Reading a minibinder interface on RuvC

The binder covers a mixed surface on the bacterial Holliday junction resolvase RuvC, where aromatic side chains lie among charged residues and exposed backbone from loops, strands and helices. It is a 70-residue minibinder that presents two helices to this surface. All structures and binding effects here are computed, not measured, and may be mistaken.

Target sequence: MKTKFQEDFILALYPFSRGFAFVLFKGPNSPFDWGIKEIKEKHKNAKILETIKELIDRYSPEVIVIEDALDHASRRSFRIKKLYRMLTHLAATEYIDLFRFSNSAVKEYFASVGATTKYEIALAIGRQIPAFGHRLPRIRKPWMSADPRQSLFDAAALGLVYYGSIGIPSPYNPVSS

Starting binder: MSRIQYLKQQIKENLFYVEMLEKQLANGEGDSPAELRRKIAETHEEFKGLRKQLDEAKAAQRAAEAAAAQ

In silico complex, binder last:
């Protein structure tokens, strides 16, 4: 692969009800920084955007990757859809290339390597990226609150789909039994 | 390569270098602790200069784009 692709900082972001998760990639197997930022303030979008701007200032990423959730078919809340529009504007003013992937695009990518549920996708990522192996979310029943650790893996999944889209094959190998 | 792209690359190289120096300091490897701390401080000063130049380059680019849109 060309050195330029492997040297770019890729900032993958996944907003959720209590804040957002991020993964900064320096390569397809190489997270440089990551986190789950929970936001207590009522005006979550403004604080989330401020926090993302701090990440942009610190790391100067070449690429931002987010979910493609702006159509009417999306199940994301109106607040999160608005946040995605605000992020689109921020990326443009900061001269960062923005890429969007739908939930179905992420599922299709991971189905090709045998992972079909969000939890199976998280398992695949945890095997592929050792730093994330001990951060896996608990298996959740429908009545249980969402585990914020899942959002970390949702952000990572978007980043890995991005690398696949530019010709870098998934490094995931199924676990041999 | 554009000036913005060039400066982003320089910032990234600084961040990798600081990460390496901090690991060496934590592990007791490489240069003496005093020398490692000096190199980290010097590299942080370089980062601040590069960050300023990047902000200026973005502002110049925005101004040029605004003028072209007139």
């Amino acid at each position: 692969m060309k050195t330029k692709f492997q040297e770019d900082f890729i900032l993958a972001l996944y907003p959720f009800s209590r804040g957002f998760a991020f993964v900064l990639f320096k390569g397809p197997n190489s997270p440089f920084d990551w986190g789950i930022k929970e936001i207590k303030e009522k005006h979550k979008n403004a604080k989330i955007l401020e926090t993302i701007k701090e990440l942009i200032d610190r790391y100067s990423p070449e690429v931002i990757v987010i979910e493609d959730a702006l159509d009417h078919a999306s199940r994301r809340s109106f607040r999160i859809k608005k946040l995605y529009r605000m992020l689109t504007h921020l990326a443009a003013t900061e001269y960062i290339d923005l890429f969007r992937f739908s939930n179905s695009a992420v599922k299709e990518y991971f189905a090709s390597v045998g992972a079909t549920t969000k939890y199976e996708i998280a398992l695949a990522i945890g095997r592929q990226i050792p730093a994330f192996g001990h951060r896996l979310p608990r298996i959740r029943k429908p009545w249980m609150s969402a585990d914020p650790r899942q959002s970390l893996f949702d952000a990572a999944a978007l980043g890995l789909v991005y690398y696949g889209s530019i010709g870098i094959p998934s490094p995931y190998n199924p676990v041999s039994s | 390569m554009s000036r913005i792209q060039y400066l982003k690359q320089q910032i990234k190289e600084n961040l990798f270098y600081v990460e390496m120096l901090e690991k060496q300091l934590a592990n007791g490897e490489g240069d003496s602790p005093a020398e490692l701390r000096r190199k980290i401080a010097e590299t942080h000063e370089e980062f601040k200069g590069l960050r300023k130049q990047l902000d200026e380059a973005k502002a110049a680019q925005r101004a040029a784009e605004a003028a072209a849109a007139q």

Every swap is in the binder. Each design is built on, and compared with, the incumbent, the best design so far.

Design 1. What follows from R51F and K58R on the second helix? R51 forms a salt bridge and a backbone hydrogen bond with target D57, while K58 pairs with target E94 and lies against Y95.

Prediction: The design is far less likely to bind, by the model, and has no reliable placement. Phenylalanine cannot replace arginine's polar bonds, though either swap could be responsible.

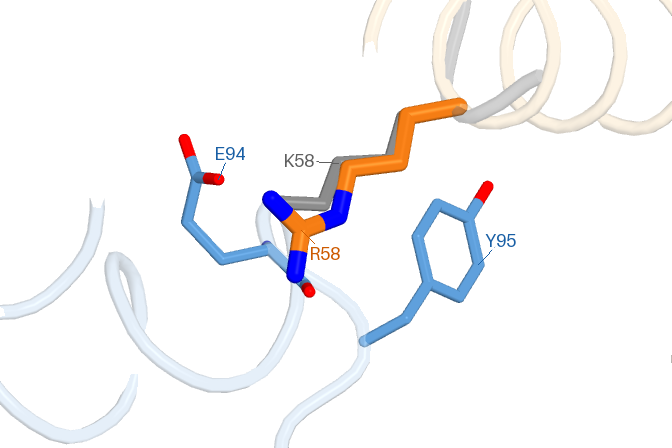
K58R, laid onto the incumbent's pose near target E94 and Y95, with the old side chain gray, the new one orange and the target blue. In every panel, a dashed line is a polar contact in that particular model; a bond that most other predictions lack is treated as absent in the text.

Design 2. How do I11S and F16A on the first helix fare? I11 grazes target R58 and S60, and F16 rests on target F9, K26 and F32.

Prediction: They are expected to reduce affinity sharply, and the binder's position becomes uncertain. Both remove nonpolar bulk, perhaps leaving too little to cover the target's rings.

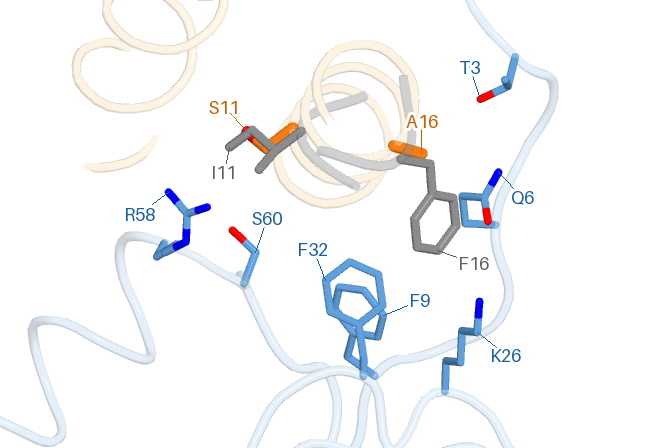
F16A and I11S, with target F9, K26, F32, R58 and S60.

Design 3. What about F16G with Q61E? F16 meets target F9, K26 and F32, and Q61 leans on target Y95.

Prediction: The pair is predicted to be very damaging, with no dependable pose. Glycine offers no side chain and favors helices poorly, while the new glutamate may be repelled by target E94.

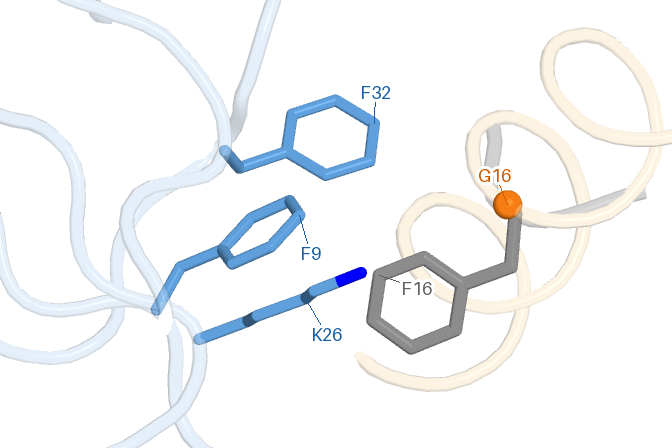
F16G, laid onto the incumbent's pose beside target F9, K26 and F32.

Design 4. Consider L54Q and E65P. L54 brushes target S60, and E65 both hydrogen-bonds to and lies against target Y95. What happens?

Prediction: This binder is predicted to bind much more weakly and cannot be placed with confidence. Proline loses the hydrogen bond and may distort the second helix, although the polar swap at 54 could also contribute.

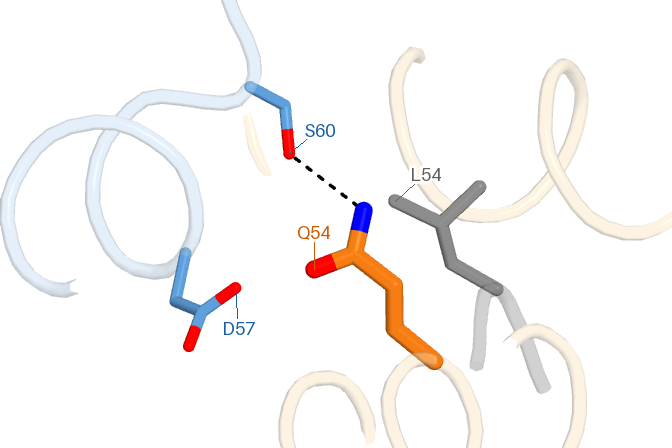
L54Q, with target D57 and S60.

Design 5. K58 pairs with target E94, and both K58 and Q61 touch target Y95. What do K58R and Q61K do?

Prediction: By the model, binding is far less likely, and no clear arrangement emerges. Positive side chains a helical turn apart might repel or crowd each other.

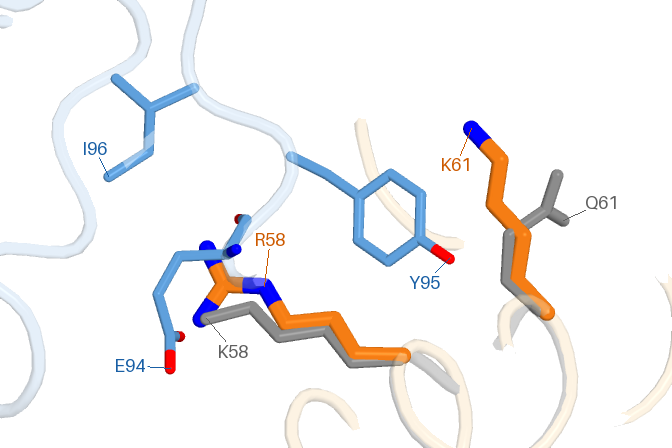
K58R and Q61K, laid onto the incumbent's pose near target E94, Y95 and I96.

Design 6. How do E19N, F47Y, L54T and E65F combine? E19 bridges to target K26 and touches F32, F47 skims target D57 and R58, L54 skims target S60, and E65 bonds to target Y95.

Prediction: A large loss of affinity is expected, and the pose is unresolved. Removing both glutamates plausibly costs a salt bridge and a hydrogen bond, but four swaps obscure the cause.

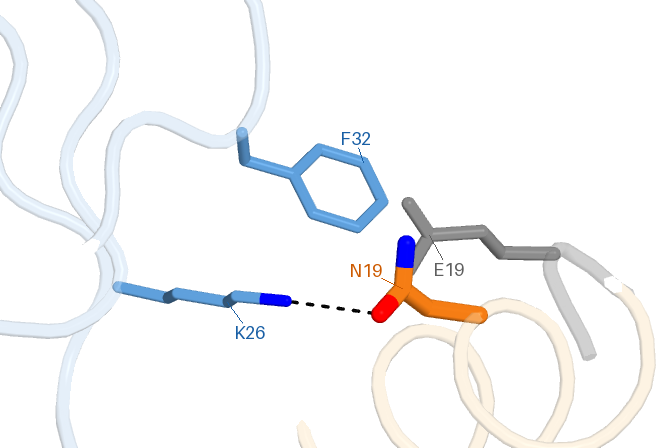
E19N, with target K26 and F32.

Design 7. What comes of I11V and F16V? I11 lightly meets target R58 and S60, while F16 covers target F9, K26 and F32.

Prediction: The design is predicted to bind much more tightly and becomes the incumbent. V11 settles against target S60, and V16 only grazes target F9 and F32. Binder K8 gains contact with target E62 and a hydrogen bond to the E94 backbone. Binder K12 loses its salt bridge to target E62 but bonds to the K26 backbone. Valine at 16 may let the helix seat better while keeping bulk that alanine and glycine lack, though neither swap is tested alone.

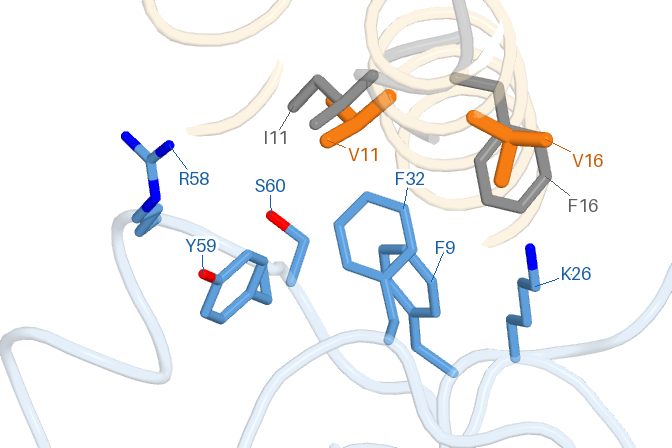
F16V and I11V, with target F9, K26, F32, R58, Y59 and S60.

Design 8. What is the effect of I4V, L15D, L54Q and E65D? I4 and E65 contact target Y95, L54 is just within reach of target S60, and L15 nestles among target F9, F32 and Y59.

Prediction: The set is predicted to be severely damaging, leaving no trustworthy pose. Burying aspartate among aromatic rings is a likely cost, and the shorter residues at 4 and 65 may fall short of target Y95.

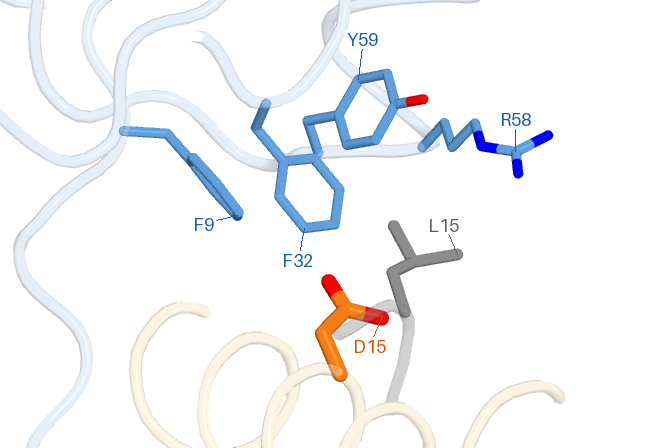
L15D, with target F9, F32, R58 and Y59.

Design 9. K12 bonds to the backbone of target E7 and K26, E19 pairs with target K26, and L54 grazes target S60. R62 engages target T93, E94 and Y95. Where do K12R, E19Q, L54W and R62K lead?

Prediction: Much weaker binding is predicted, with no settled placement. Keeping a charge need not keep its hydrogen-bond geometry, and the neutral glutamine or bulky tryptophan could also be costly.

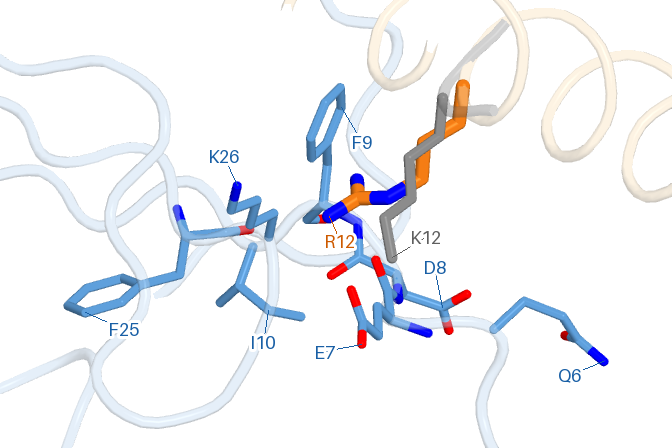
K12R, laid onto the incumbent's pose near target E7, D8, F9 and K26.

Design 10. How does the model treat L15M and E65Y? L15 sits against target F9, F32 and Y59, and E65 bonds to target Y95.

Prediction: It finds binding far less likely and cannot position the binder reliably. Flexible methionine may fit the aromatic cluster less well, or tyrosine may be a poor substitute for the carboxylate.

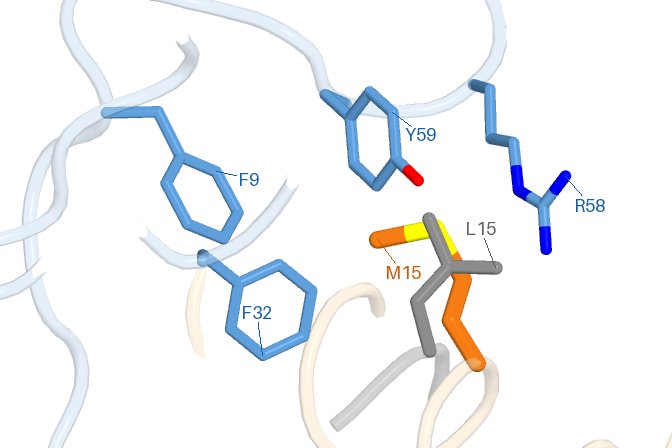
L15M, with target F9, F32, R58 and Y59.

Design 11. What results from M20K on the first helix and D31E in the loop? Neither old residue has a lasting target contact.

Prediction: The swaps are expected to enhance affinity, and both are carried forward. Neither new residue contacts the target steadily, so contacts do not explain the gain.

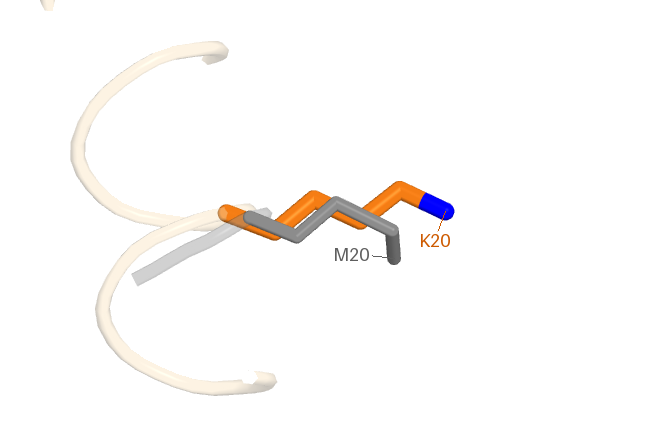
M20K, with no target residue close enough to be drawn.

Design 12. What do V11I, E13K, F47L and Q61L bring? V11 touches target S60, F47 target R58 and Q61 target Y95, while E13 has no steady partner.

Prediction: The combination is predicted to be advantageous and becomes the incumbent. I11 still meets target S60 and L61 meets target Y95, but K13 and L47 make no steady contact. Binder R51 trades its salt bridge and packing with target D57 for packing and a backbone bond with R58. Binder K8 loses its bond to target E94. Leucine may suit the tyrosine ring better than glutamine, but the credit is shared.

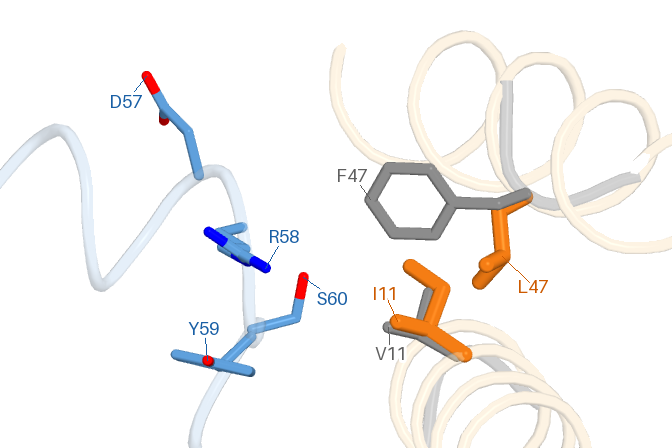
V11I and F47L, with target D57, R58, Y59 and S60.

Design 13. K8 bonds to the backbone of target P61 and Y95 and touches S60 and E62, while Q9 hydrogen-bonds to target E7. What follows from K8N and Q9H?

Prediction: Affinity is expected to fall steeply, and the pose is uncertain. Asparagine probably lacks the reach for lysine's bonds, and histidine may not preserve glutamine's.

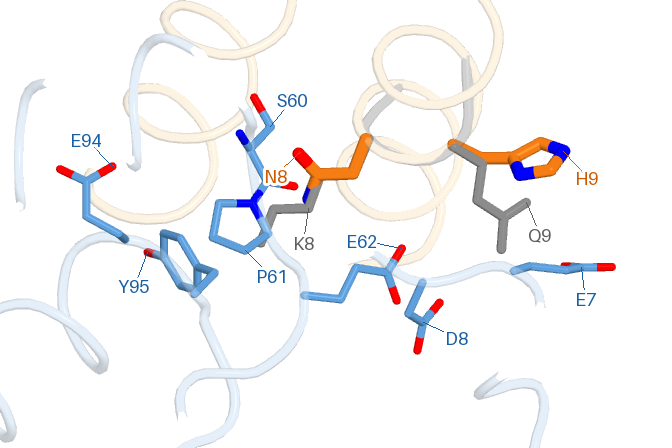
Q9H and K8N, laid onto the incumbent's pose near target E7, S60, P61, E62 and Y95.

Design 14. How do I4Y, Q9F, R62G and E65R fare? Q9 bonds to target E7. I4, R62 and E65 surround target Y95, with R62 also holding target T93 and E94.

Prediction: The design is far less likely to bind, by the model, which finds no convincing pose. The swaps remove several polar groups and reverse a charge beside target Y95, any of which might matter.

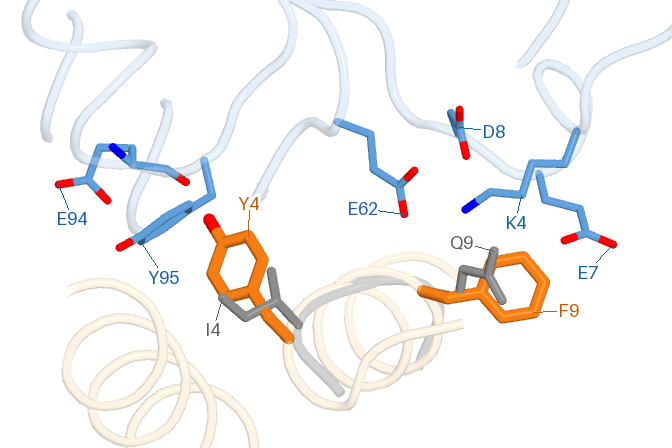
Q9F and I4Y, laid onto the incumbent's pose near target K4, E7 and Y95.

Design 15. What about K58R with L61Q? K58 pairs with target E94, and both old residues lie against target Y95.

Prediction: This version is predicted to bind much more weakly. Binder R58 keeps the salt bridge and both new residues touch target Y95, but binder R62 loses its bridge to target E94. The two arginines may compete for that carboxylate. Every design with K58R fares badly, though it always has a companion swap.

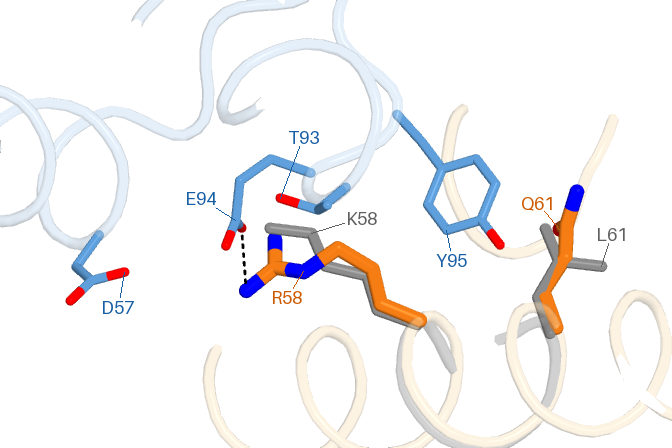
K58R and L61Q, with target D57, T93, E94 and Y95.

Design 12 is the overall best, with a confidently modelled interface and much tighter predicted binding than the start. It carries E13K, F16V, M20K, D31E, F47L and Q61L, with position 11 back at isoleucine.

Best binder: MSRIQYLKQQIKKNLVYVEKLEKQLANGEGESPAELRRKIAETHEELKGLRKQLDEAKAALRAAEAAAAQ

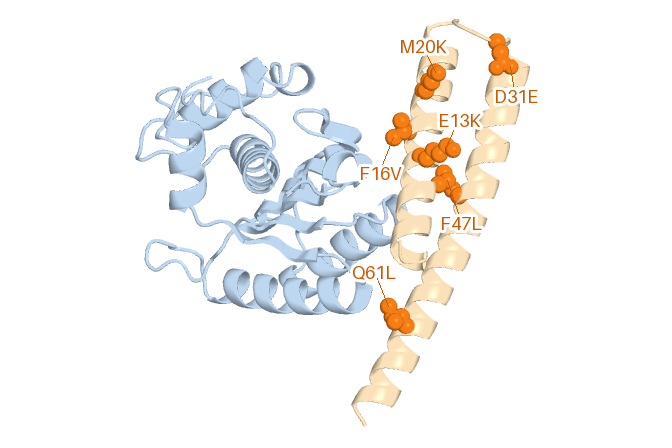
The whole final complex, with the target pale blue, the binder pale orange and side chains that differ from the start as orange spheres.

The predictions favor a first helix that brings leucine 15 to target F9, F32 and Y59, with a modest valine at 16 beside target F32 and isoleucine or valine at 11 against target S60. Around them, they favor long lysines at 8 and 12 for bonding to target backbone, glutamine 9 for target E7, and glutamate 19 for target K26.

On the second helix, they favor arginine 51 at the backbone of target D57 and R58, and lysine 58 with arginine 62 at target E94. Leucine 61 and glutamate 65 join isoleucine 4 from the first helix around target Y95. Since swaps always come in groups, these preferences are inferences, as are the things to avoid: charge at 15, a tiny residue at 16, arginine at 58, replacing glutamate 65, and glycine or proline within the helices.